# Reshaping a minibinder against an FHA domain

Our target was an FHA domain-containing protein from the BOP clade of grasses, and the sequence may cover just one domain of it. The site was a face of β-strands and their flanking loops, mixing hydrophobic, polar and charged side chains.

The target: HGHPHTMLCGMVMCQYSQIGLEPLYVHRMSHYLFGRERRIADIPTDHPSCSKQHAVLQYRLVEKEQPDGMMSKQVRPYLMDLGSTNGTFINEDRIESHRYYELFERDNIKFGNSSREYVLLHENSTD

The starting minibinder, 67 residues long: QKLIPIEKKGPPKGAKYYQLGNKIVEVYKLDNDSDKPYLLFIYDPDNDGKFPDSEFISEEEFEKLLQ

Co-folded model of the target and the binder:
Amino acid sequence: HGHPHTMLCGMVMCQYSQIGLEPLYVHRMSHYLFGRERRIADIPTDHPSCSKQHAVLQYRLVEKEQPDGMMSKQVRPYLMDLGSTNGTFINEDRIESHRYYELFERDNIKFGNSSREYVLLHENSTD
Amino acid sequence: QKLIPIEKKGPPKGAKYYQLGNKIVEVYKLDNDSDKPYLLFIYDPDNDGKFPDSEFISEEEFEKLLQ
């Protein structure tokens, strides 16, 4: 069903299927386009309620304050709705279009009226 | 400055690529009714070059950059 072959390391998104969660490895590119149009989407959503170009997962370099008060630069995943007709939802809350939302492990993502859920997980590489 | 198209080999995805001065610009034309239907990812070599900024611009703004 839309499950790509396994690519190791990095962040993993899982989508629900009849046989369980199927990993989508989202670690090779700086951004991934979600959308109904398979010709242009990096991750096809495959549901008619989704826009052809629906949302983008984008890694951003941001500064974060550490517990000791020092600042560090981290690469963090963000989701942005691209003005979709039926919306993008993080943990059941519709997000604002054209705004970056930081994603955290176990965030649940849905596009449009699709029942397909994407769950962000961190694949821990101890290397 | 002016966007100068870059000829890309390999499979096209839903984007076109341009040179803008010392920057590479990846452009998606969004198929929606927004007044800013062009999404640009701007890769600046002076600013890492790996994690682009993004901008939404209008069709008029994009056409001015092509000229």

Every structure and effect here was computed rather than measured, with each outcome reflecting how a predicted interface was rated.

In the starting model, binder L30, L39 and F56 gathered around target L82, while binder F41 rested on target H31 and Q58. Binder K13 and D31 formed salt bridges with target D42 and K52, respectively. Each round changed the working design, meaning the best binder so far.

## 1. Y43F and F51Y

With Y43F and F51Y, predicted affinity rose. Binder position 43 lost its hydroxyl and its hydrogen bond to target H31, leaving the ring just grazing S30 and H31. Loop position 51 gained a hydroxyl and still lay against target Y59 and V75, though its L61 contact came and went in later models. These contacts did not explain the gain, and neither change could be credited alone. Both entered the working design.

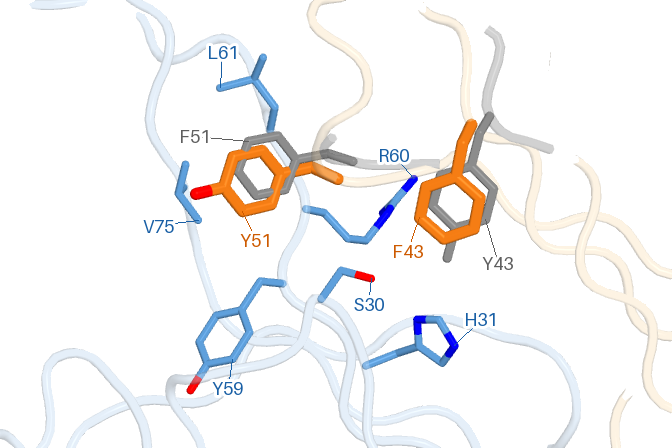
Y43F and F51Y near target S30, H31, Y59, L61 and V75, with old side chains gray, new ones orange and target residues blue. These views use one predicted model apiece and draw its polar contacts as dashes; the text counts only contacts that most of the models share.

## 2. E59K

E59K was predicted to be tolerated. This helix position had no lasting contact with the target as either glutamate or lysine, which probably explains why reversing its charge mattered so little. E59 stayed.

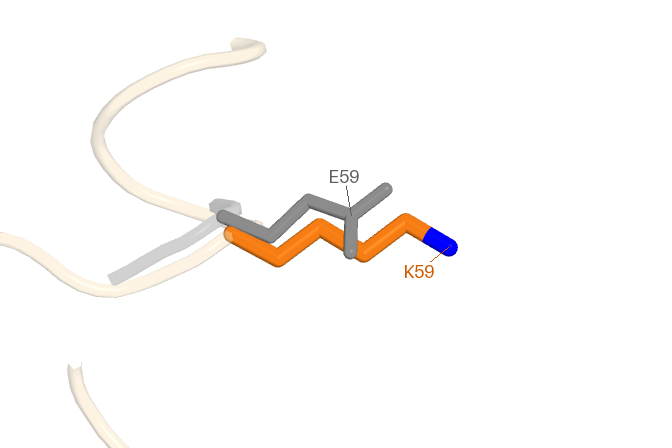
E59K, with no target residue close enough to draw.

## 3. K13D and P52N

K13D with P52N scored far below the working design. Binder K13 had by now only brushed target M29, R39, I40 and D42, while binder P52 touched target S30 and hydrogen-bonded through its backbone to Q58. The variant could not be placed reliably. Aspartate might have repelled D42, or losing proline might have loosened the loop. Both were dropped.

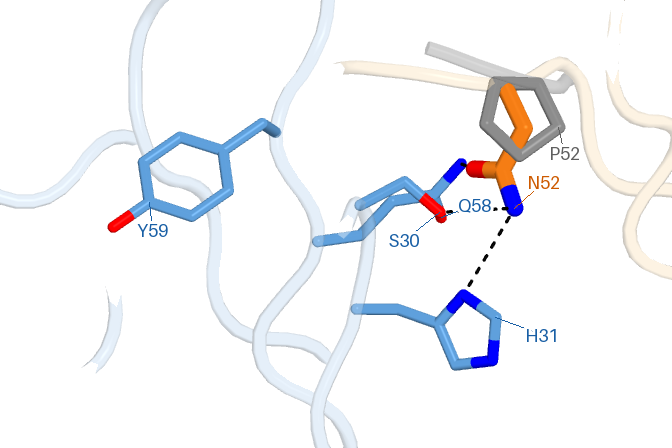
P52N near target S30, H31, Q58 and Y59.

## 4. F56S

Predicted affinity fell with F56S. From the binder's fourth strand, phenylalanine had covered target M80, L82 and H98, whereas serine scarcely reached H98. New contacts, from binder F41 to target V56 and binder S54 to target Q58, apparently could not replace that buried surface. F56 stayed.

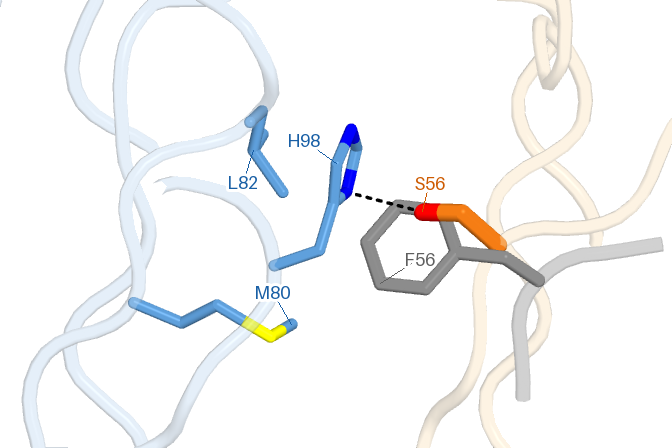
F56S beside target M80, L82 and H98.

## 5. L30A

L30A was predicted to be severely damaging. The binder's loop leucine had nestled against target Q53 and L82, and with alanine no convincing binding position emerged. Because this change came alone, it strongly suggested that leucine's bulk helped anchor the loop. We kept L30.

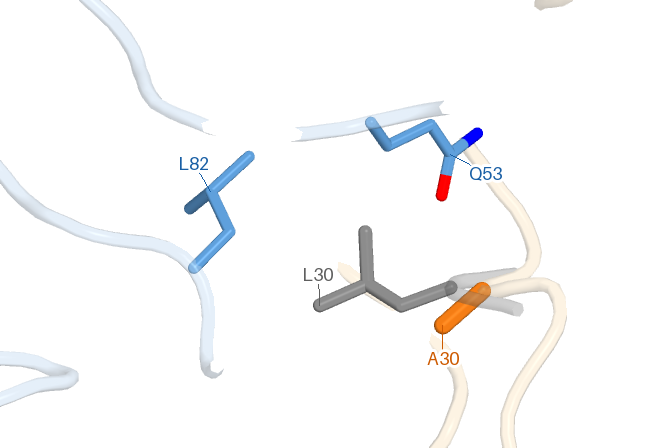
L30A beside target Q53 and L82.

## 6. K29Y

K29Y left predicted affinity about level. This second-strand residue hydrogen-bonded to target Q53 through its backbone, which tyrosine could do as well as lysine. The change was not retained.

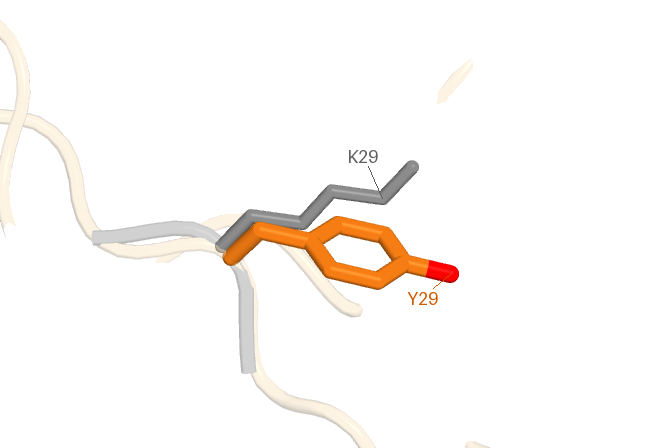
K29Y, with no target residue near enough to appear.

## 7. D48N

D48N was predicted to be advantageous. Neither side chain at this loop position touched the target consistently, so the contacts offered no explanation. Removing a charge might have affected the loop indirectly, but that was only a guess. N48 joined the working design.

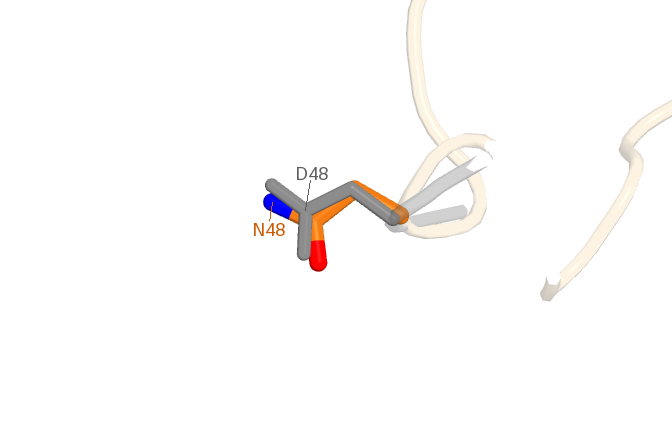
D48N, with no target residue within drawing range.

## 8. D31Y and F43E

Predicted affinity decreased sharply with D31Y and F43E. Binder D31 had made a salt bridge with target K52 and a backbone hydrogen bond to Q53, while binder F43 skimmed target S30 and H31. The variant had no dependable placement. The lost salt bridge or a charge at the interface's edge could have contributed, but we could not separate them. Neither change was kept.

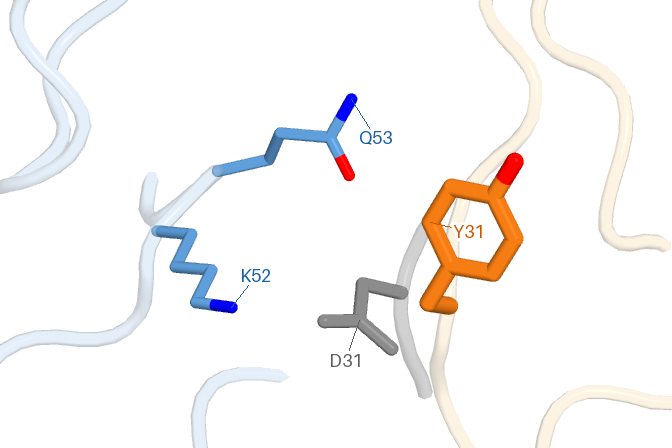
D31Y near target K52 and Q53.

## 9. F41E and P52S

Together, F41E and P52S were predicted to be highly damaging. Binder F41, on the third strand, had pressed against target H31 and Q58, and binder P52 had held the backbone bond to Q58. The modelled arrangement became uncertain. Burying a carboxylate is usually costly, and serine is more flexible than proline, so either could have been responsible. We discarded both.

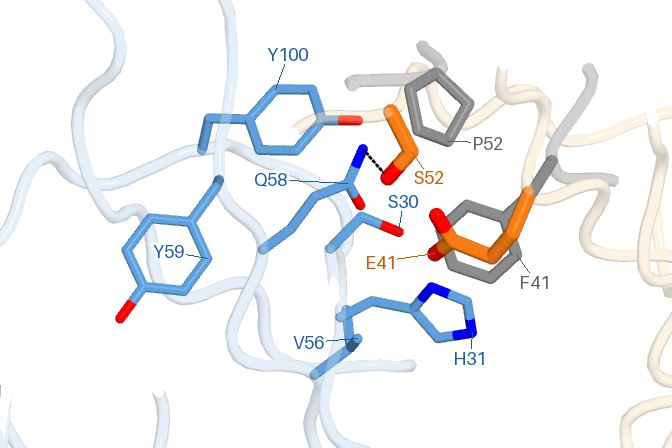
F41E and P52S among target S30, H31, V56, Q58, Y59 and Y100.

## 10. K29Y and F41M

K29Y with F41M scored below the working design. Binder Y29 preserved the backbone bond to target Q53, and binder M41 kept the contacts with target H31 and Q58 while adding V56. Since K29Y alone had been neutral earlier, methionine was the likelier cause, perhaps because a flat, rigid ring fitted better. The working design stood.

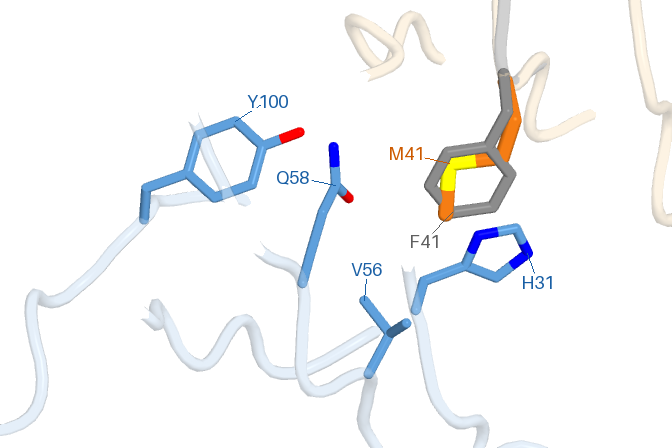
F41M beside target H31, V56, Q58 and Y100.

## 11. L30D and Y51R

With L30D and Y51R, predicted affinity fell steeply. Binder L30 had lain against target Q53 and L82, and binder Y51 against target Y59, L61 and V75. With charges at both packing positions, no trustworthy complex was predicted. Round 5 suggested that losing leucine could have sufficed, leaving arginine's role unknown. Both were set aside.

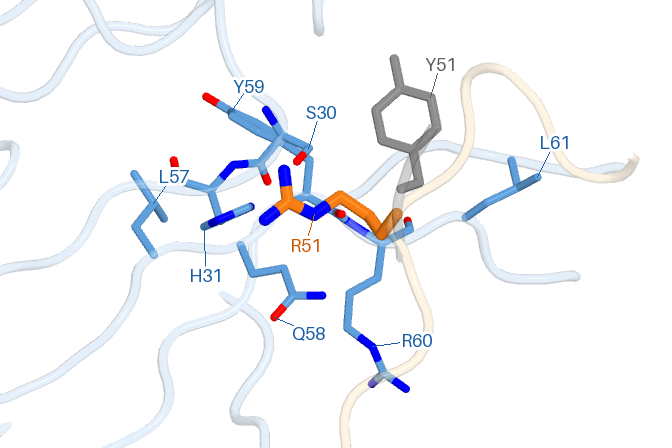
Y51R, with the variant laid onto the earlier design's pose, near target S30, H31, Q58, Y59 and L61.

## 12. D31F and L39F

The pair D31F and L39F was predicted to be tolerated. Binder F31 gave up the salt bridge to target K52, but kept the backbone bond to Q53 and leaned against that residue. On the third strand, binder F39 extended its reach from target L82 to V56 and M80. Meanwhile, binder L30 slipped off target L82, and binder Y51 off target L61. Gains and losses may have cancelled, so the salt bridge seemed replaceable in this setting. Neither change advanced.

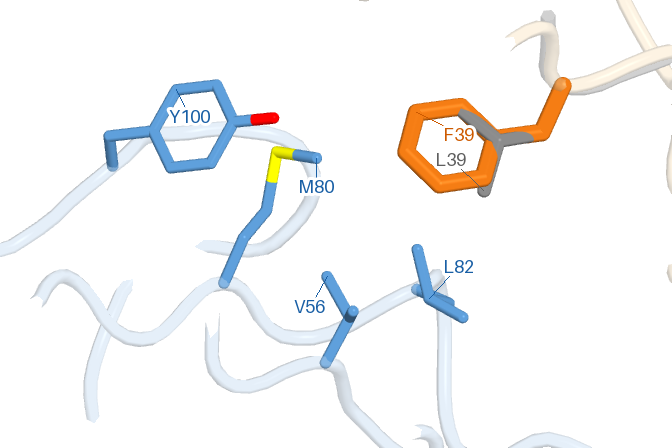
L39F beside target V56, M80, L82 and Y100.

## 13. N32T

N32T scored about the same as the working design. The binder's loop asparagine had only glanced off target L82 in this model, and threonine made no regular contact, so there was probably little to lose. N32 remained.

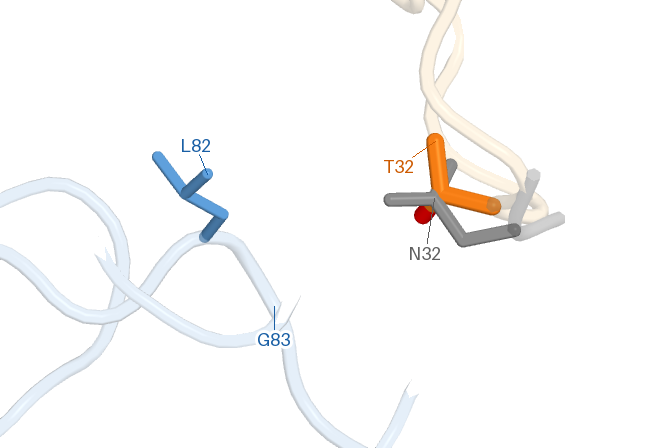
N32T near target L82 and G83.

## 14. D31N and P52E

D31N and P52E brought a large decrease in predicted affinity. Binder D31 had engaged target K52 and Q53, and binder P52 target Q58, but the variant's position was too uncertain to read contacts. Having seen round 12 tolerate losing the salt bridge, we could suspect the proline replacement, without proof. Both were left behind.

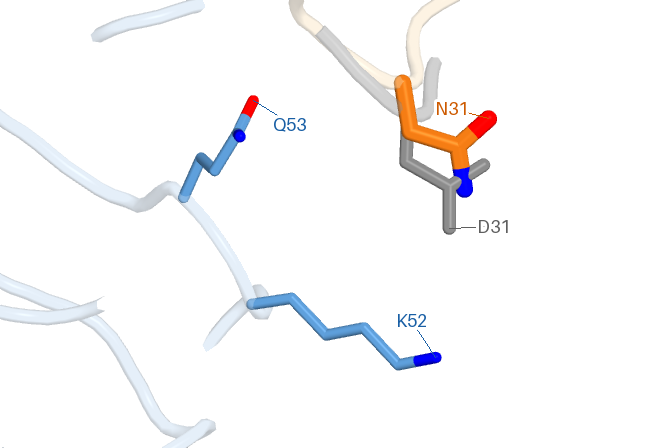
D31N near target K52 and Q53.

## 15. F43M and P52K

F43M with P52K was predicted to be very damaging. Methionine lost the faint contact with target S30 and H31, while the binder's new lysine retained the backbone bond to target Q58. Binder L30 and Y51 lost target L82 and L61, respectively, but that had also happened harmlessly in round 12. The contacts therefore explained little, though proline's rigidity might have mattered. Neither change was kept.

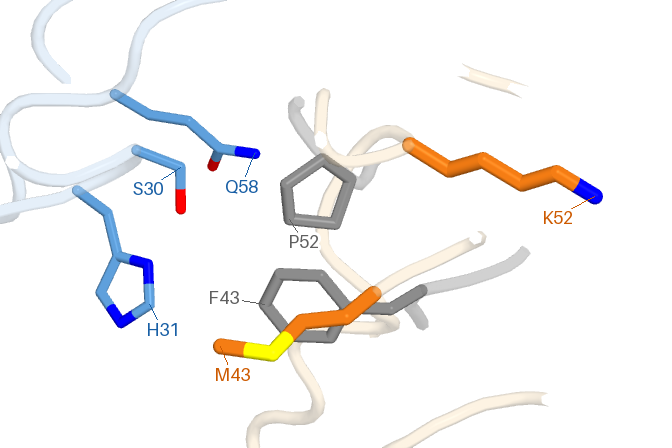
F43M and P52K near target S30, H31 and Q58.

## 16. P12K

With P12K, predicted affinity increased greatly. This loop proline had made no sustained contact. Lysine lay along target H31 and D42, hydrogen-bonded to the H31 backbone and formed a salt bridge with D42. Its long, positively charged side chain apparently suited this acidic spot, outweighing binder Y51's lost contact with target L61. We kept K12.

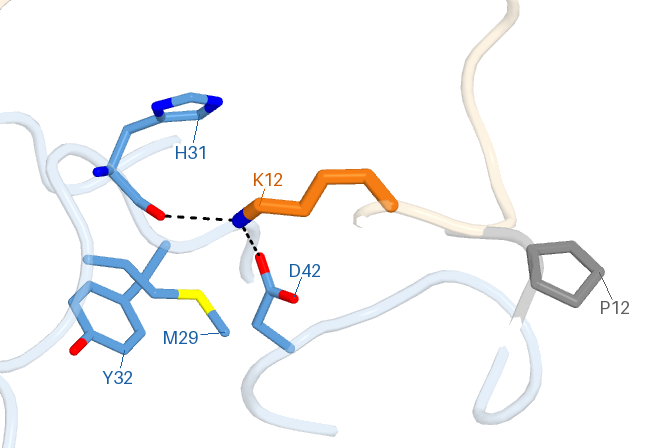
P12K near target M29, H31, Y32 and D42, with the old binder laid onto the new pose.

## What this target wanted

The best design carried P12K, Y43F, D48N and F51Y. It scored far above the start, with a confidently predicted interface.

Its sequence: QKLIPIEKKGPKKGAKYYQLGNKIVEVYKLDNDSDKPYLLFIFDPDNNGKYPDSEFISEEEFEKLLQ

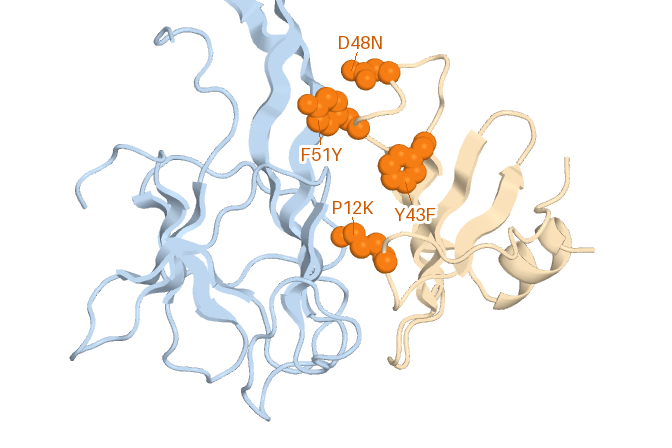
The final complex, with the target pale blue, the binder pale orange and side chains differing from the start as orange spheres.

The predictions favored a lysine at binder position 12, reaching target D42 and the H31 backbone. They also favored substantial hydrophobic side chains: binder L30 and F56 around target L82, and an aromatic ring at binder position 41 against target H31, V56 and Q58. Binder L39 and Y51 added packing on target L82 and on Y59 and V75, respectively.

Binder E26 and S54 hydrogen-bonded to target H31 and Y100, and binder Y28 rested on target L33, though these went untested. Binder positions 29, 32 and 59 accepted the substitutions tried, while F43 and N48 belonged to predicted gains that contacts did not explain.

The predictions argued against shrinking binder L30 or F56 and, less directly, against charges at packing positions. They also favored keeping binder P52, since every variant lacking it scored far lower, although each carried a second change.